Side-chain substitutions in a nanobody against a papain-family protein

The target is the peptidase C1A papain C-terminal domain-containing protein from Clupeocephala.

Target sequence: MCLENGKCLYSVRGKAGYCSDFHILPGGDEGALQAAVASEGPVAVVLNAMLKSFHLSRGGLYNVPNCKAKFINHAVPVVGYGTDAGQDFWLVKNSWGTAWGEEGFIRIARNKNNLCGIASFAVYPTLLFIR

Starting nanobody, numbered sequentially rather than by an antibody scheme: QLQLQESGPGLVKPSETLSLTCTVSGGSISSIYSIWGWIRQPPGKGLEWIGHILNLELTMYNPSLENRVTISVDTSKNQFSLKLSSVTAADTAVYYCARGDFKKPRKYHRGQGTLVTVSS

This is the structural model for those sequences.
């Protein structure tokens, strides 16, 4: 039996099952995502990158309301978060080169109803060394 | 059902590249929400996470290894692989490939493992 917040027990007798070495955050919970980024560092998410405005980003806070949470399709790390001029954001590293976005990064509005589904499917590794 | 099998050389010389392949059978490597990864266990030590690939496109690596490690996928062969460059004796370990499955968390998630020895 695995705990959702990352404790997996290795049992030599087979009474506690093996888990994957990964933690899945509660879907859509941006507070849980923020806590995981703060404590664990980069967190892998799958977000909706289908809009032209996302593909054509050259900087600025991405806060496009029609970036729906339902259609997640692109895996990226969330590497940080913050607030700038009263606007909460996620800092995301993309894989589309340094000419895209803000030198290969994008700031996506945070706490805006799970914009782009950024908190819908979030995982991070928690490999515990079992001595 | 789903099975993972490691393959590759058991002996690698120092400074060379360790290269392993994981063959997936009984299921598709292309499943969304699947995590495919590598872990290792050095002699007398616990398990150490090497890295993984999420959604066949996002690789994340253990920071202590990230400048030497590459994980890649060959969907046509239903395989994923590990390359670890510039190896030393400290890289001697049993290497396991592994799968995370969020819809079926009670399944066994790693292969049987393969010993790789780094020696002159």
């Amino acid at each position: 039996m695995c705990l959702e917040n990352g404790k997996c027990l290795y049992s030599v007798r087979g009474k506690a099952g093996y888990c994957s070495d990964f933690h899945i955050l509660p879907g859509g919970d941006e507070g849980a995502l923020q806590a995981a980024v703060a404590s664990e560092g980069p967190v892998a998410v799958v977000l909706n990158a289908m809009l032209k405005s996302f593909h054509l980003s050259r900087g600025g806070l991405y806060n496009v309301p029609n970036c729906k949470a339902k259609f997640i399709n692109h895996a990226v790390p969330v590497v940080g978060y913050g607030t700038d001029a009263g606007q909460d954001f996620w800092l995301v590293k993309n894989s589309w080169g340094t000419a895209w976005g803000e030198e290969g990064f994008i700031r996506i509005a945070r706490n805006k109803n799970n914009l782009c589904g950024i908190a819908s499917f979030a995982v991070y590794p928690t490999l515990l060394f079992i001595r | 059902q789903l099975q993972l099998q490691e393959s590759g050389p058991g002996l690698v010389k120092p400074s060379e590249t360790l290269s392993l392949t994981c063959t997936v059978s009984g299921g598709s490597i292309s499943s969304i929400y699947s995590i495919w990864g590598w872990i290792r266990q050095p002699p007398g030590k616990g398990l150490e996470w090497i890295g993984h690939i999420l959604n066949l496109e996002l690789t994340m690596y253990n920071p202590s290894l990230e400048n030497r490690v590459t994980i890649s996928v060959d969907t046509s062969k239903n395989q994923f692989s590990l390359k670890l460059s510039s190896v030393t004796a400290a890289d001697t370990a049993v290497y396991y490939c592994a799968r995370g499955d969020f819809k079926k968390p009670r399944k066994y998630h790693r292969g049987q493992g393969t010993l790789v020895t780094v020696s002159s």

All structures and binding changes here are computer predictions, not laboratory measurements.

If G100->S is made in the nanobody, would you expect a stronger or weaker binder? Neither; predicted binding is comparable. G100, in CDR3, only grazes target F22. Serine adds a small polar side chain, but this design cannot be placed reliably, so its contacts are unknown. The starting sequence remains the current lead.

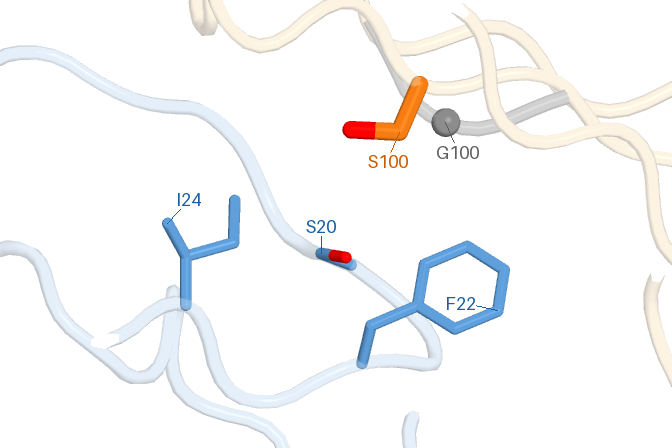
G100->S beside target S20, F22 and I24, with the old side chain gray, the new one orange and target residues blue. In every panel, a dashed line is a polar contact in that particular model; the text counts only contacts that most of the models share.

Suppose E57->H is swapped in. Is that an upgrade for binding? No, a predicted downgrade. E57, in CDR2, rests against target H74 and A75, hydrogen bonding to H74 and the A75 backbone. Histidine's stiffer side chain may not reproduce those bonds, though there is no dependable pose to check.

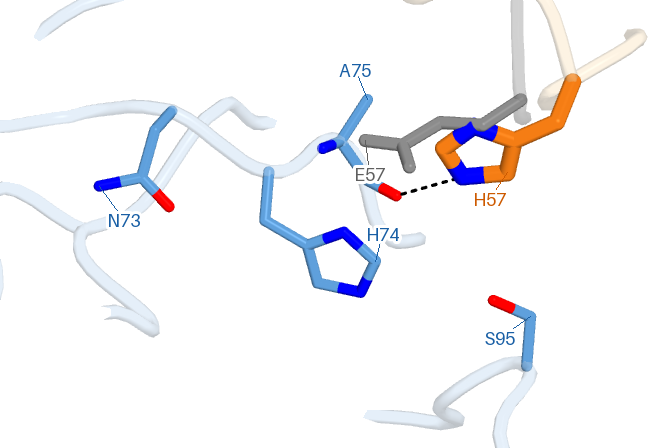
E57->H with target N73, H74, A75 and S95.

If Y33->V + E57->T go into the binder, is the complex more or less stable? Less stable, as modelled. Y33, in CDR1, lies against target I72 and F121. Both replacements are shorter and may fall short of the old partners, but the pose is uncertain and neither can be blamed alone.

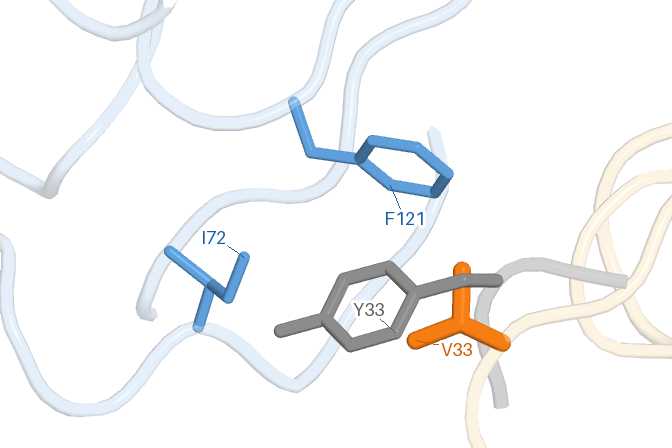
Y33->V laid onto the earlier design's pose, with target I72 and F121.

Does Y33->W make a stronger or weaker binder? Weaker, by prediction. Tryptophan keeps an aromatic ring to offer target I72 and F121, so aromatic character alone seems insufficient. Its bulk may fit poorly, but the new contacts are unresolved.

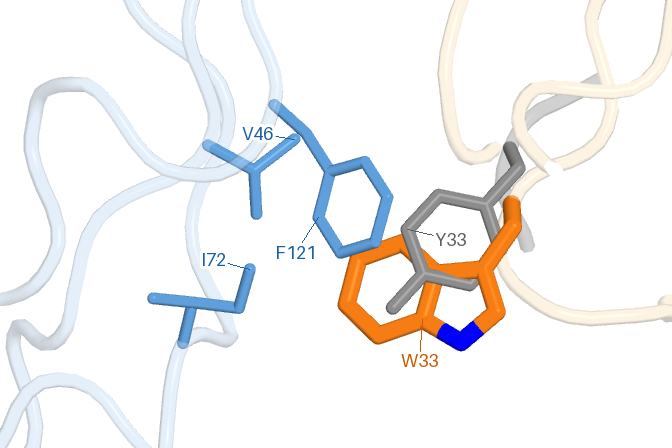
Y33->W with target V46, I72 and F121.

Would swapping in L58->Y + F102->L be an upgrade? No, binding is predicted to weaken. L58, in CDR2, meets target A44, A75, V76 and P77, while F102, in CDR3, covers target I24, F121 and V123. Two hydrophobic patches change at once, and no trustworthy pose shows which suffers.

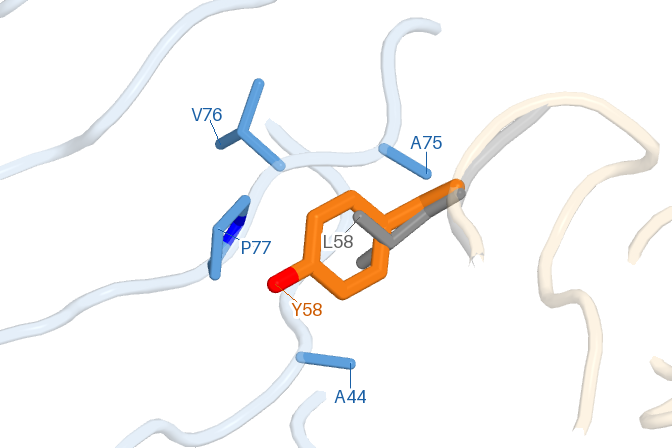
L58->Y laid onto the earlier design's pose, with target A44, A75, V76 and P77.

With L58->V + F102->T, is the complex more or less stable? It is computed to be less stable. Both side chains shrink, and threonine brings a hydroxyl to a nonpolar patch. Poorer hydrophobic coverage is plausible, but the binder's placement is unclear and the two effects cannot be separated.

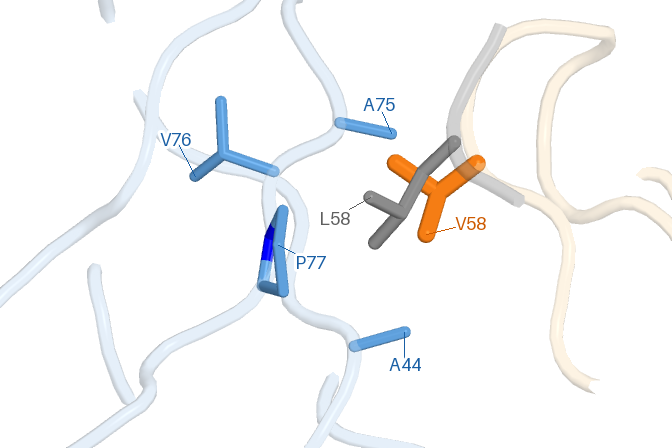
L58->V with target A44, A75, V76 and P77.

If H52->I is made, would you call the result stronger or weaker? Far stronger in prediction, and it becomes the current lead. This CDR2 position touches target F22 and P125 both before and after, and isoleucine probably suits those nonpolar rings better than polar histidine does.

The pose also shifts. Binder N55 gains a hydrogen bond to the target N73 backbone, and binder A98 and F102 reach target F22 and A122, respectively. Meanwhile, binder Y33 leaves target I72, and binder L54 leaves target F121.

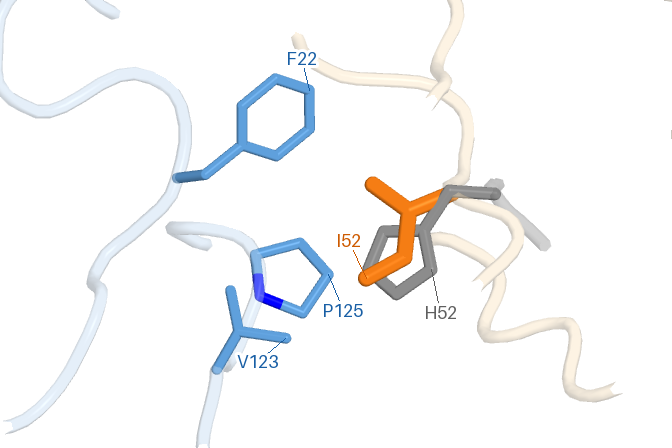
H52->I with target F22, V123 and P125.

Suppose the current lead takes on Y33->R. Is that an upgrade? No, a modelled downgrade. Tyrosine touches target F121, and arginine reaches both F121 and I72. However, the binder moves, and despite gains elsewhere, its I35, I52 and M60 lose target V123, P125 and P42, respectively. Those losses may outweigh the added contacts.

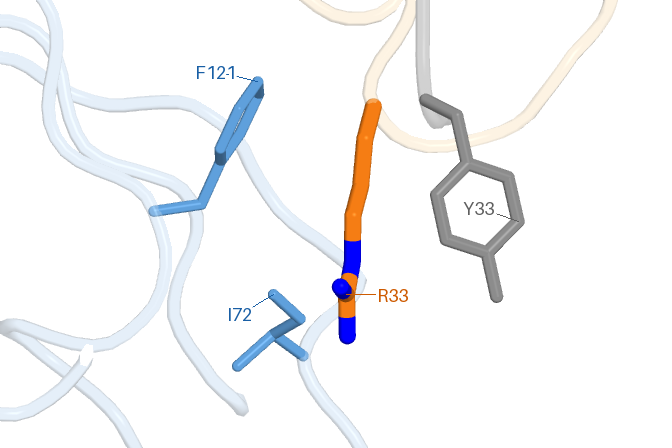
Y33->R with target I72 and F121.

If L54->Q + D101->Y go in, is the complex more or less stable? Far less stable, the prediction says. L54, in CDR2, nestles among target A44, V45, V46 and A75; glutamine trades that packing for hydrogen bonds to the target backbone at N73 and A75. Position 101, in CDR3, goes from brushing target I24 to brushing F121. The pose shifts, parting binder I52 from target F22, among other losses. Lost hydrophobic packing is a likely cause, though neither substitution is tested alone.

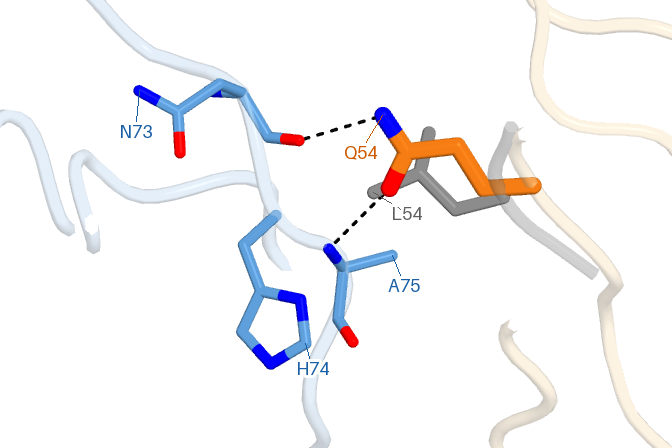
L54->Q with target N73, H74 and A75, the old binder laid onto the new pose.

Would I32->G give a stronger or weaker binder? A far weaker one is predicted. Neither residue at this CDR1 position makes a steady target contact, so direct contacts do not explain it. Glycine may loosen the loop: the binder repositions, its I35 losing target V123 and its W49 exchanging target P125 for D21 and F22.

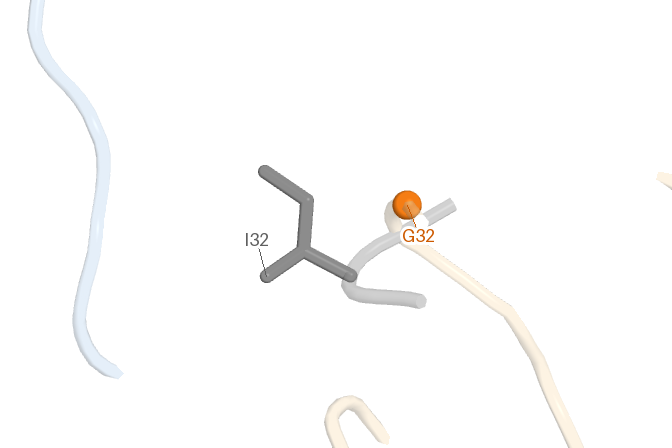
I32->G, with the old binder laid onto the new pose and no target residue close enough to draw.

Suppose L54->F + L56->G are swapped in. Does binding get an upgrade? No, a large predicted downgrade. Phenylalanine keeps leucine's contacts with target A44, V45, V46 and A75 and adds V123, while position 56, also in CDR2, has no lasting target contact either way. As the pose changes, binder I52 loses target P125, binder A98 loses target F22, and binder N55 gives up its hydrogen bond to the target N73 backbone. The larger ring may displace the loop, or glycine may slacken it; this design cannot tell the two apart.

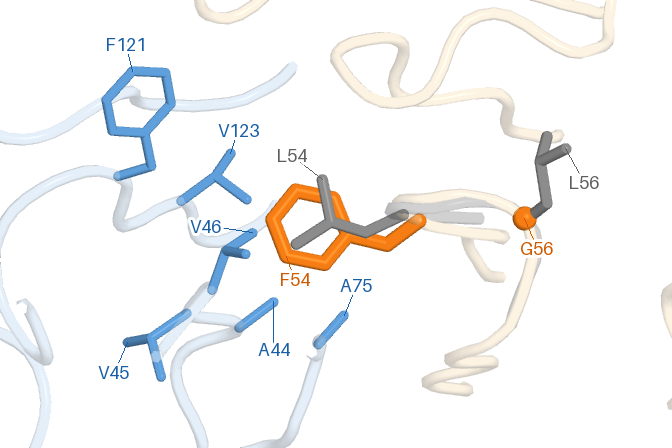
L54->F + L56->G with target A44, V45, V46, A75, F121 and V123.

If D101->L goes into the binder, is the complex more or less stable? It is computed to be far less stable. Aspartate and leucine both merely skim target I24, yet the pose changes, and alongside some new contacts, binder I52 loses target P125 and binder M60 loses target P42. Replacing D101 fares badly here and in the design with tyrosine, suggesting that the aspartate helps shape CDR3.

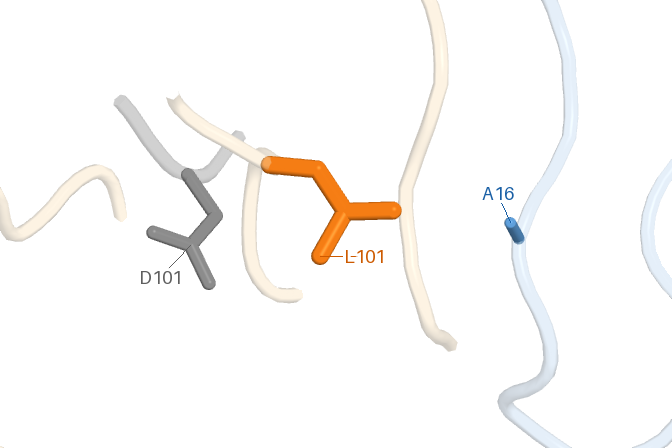
D101->L with target A16.

If I35->V is made, would you call the binder stronger or weaker? Stronger, as modelled, and this design becomes the current lead. I35, in CDR1, touches target F22, I24 and V123. Valine, one carbon smaller, keeps F22 and V123 and lets go of I24. It may sit more comfortably on this nonpolar patch, though the contacts alone do not account for the gain.

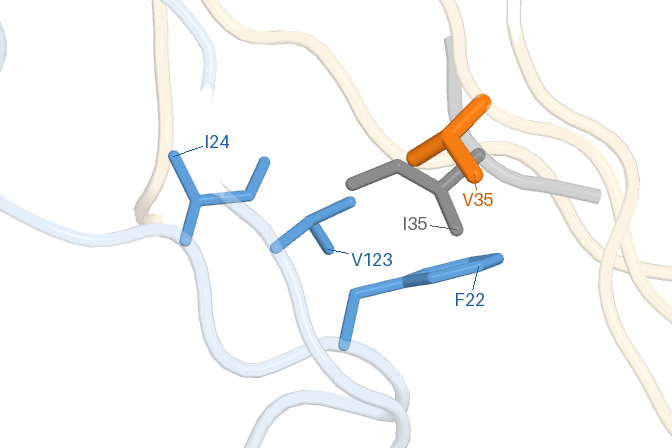
I35->V with target F22, I24 and V123.

Suppose L58->Y + Y108->K are swapped in. Is that an upgrade for binding? Yes, a predicted upgrade, and both pass into the current lead. Tyrosine at 58 retains target A44, A75 and P77 but not V76. In CDR3, position 108 moves from target D21 to S20, and binder M60 picks up target V43. Lysine may suit the polar edge near the target's acidic D21, but neither substitution can be credited alone. The earlier design with L58->Y had a different partner substitution and background, so its result was no verdict on tyrosine itself.

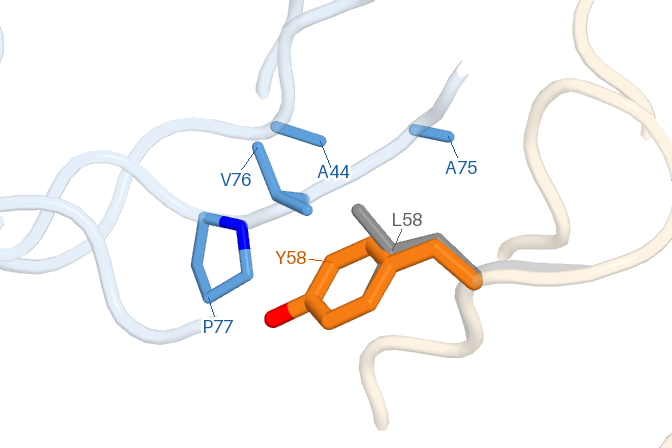
L58->Y with target A44, A75, V76 and P77.

With Y33->F + R106->M, is the complex more or less stable? About equally stable in prediction, so the current lead stays. Phenylalanine meets target F121 as tyrosine does, and methionine, in CDR3, takes over arginine's contact with target Y18. The hydroxyl and the positive charge appear dispensable, although opposite effects could be cancelling.

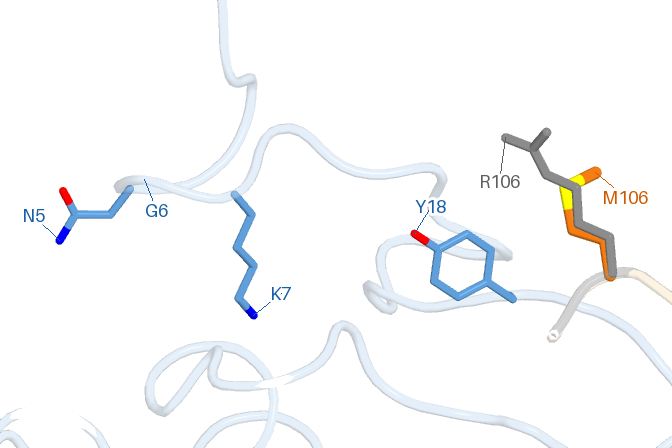
R106->M with target N5, G6, K7 and Y18.

The best design overall carries I35->V + H52->I + L58->Y + Y108->K and is predicted to bind far better than the start, with a confidently modelled interface.

Final sequence: QLQLQESGPGLVKPSETLSLTCTVSGGSISSIYSVWGWIRQPPGKGLEWIGIILNLEYTMYNPSLENRVTISVDTSKNQFSLKLSSVTAADTAVYYCARGDFKKPRKKHRGQGTLVTVSS

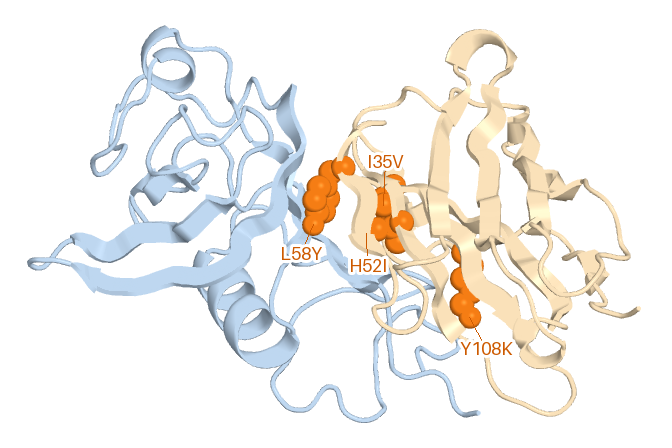
The whole final complex, with the target pale blue, the binder pale orange and the side chains that differ from the start as orange spheres.

The predictions favor a binder that covers this target's nonpolar strands with hydrophobic side chains of fitting size. The clearest preference is isoleucine over histidine at binder position 52, against target F22 and P125, followed by valine over isoleucine at 35, against target F22 and V123. Binder L54 and Y58 cover the patch around target A44 and A75, and binder F102 covers target I24 and F121 to V123, though these positions change only in paired substitutions. Framework W49 and M60 extend the nonpolar contact. At the edges, the favored design has a single aromatic ring at 33 against target F121, hydrogen bonds from N55 and E57 to the target backbone at N73 and A75, K108 beside target S20, and a salt bridge from R110 to target D21.

The predictions argue against tryptophan or arginine at binder position 33, histidine at 57, glycine at 32 and leucine at 101, and they suggest caution in replacing L54 or shrinking F102. Residues with little direct target contact can still matter, and a local gain in contacts is expected to be a poor trade when it pulls binder I52 off target F22 or P125.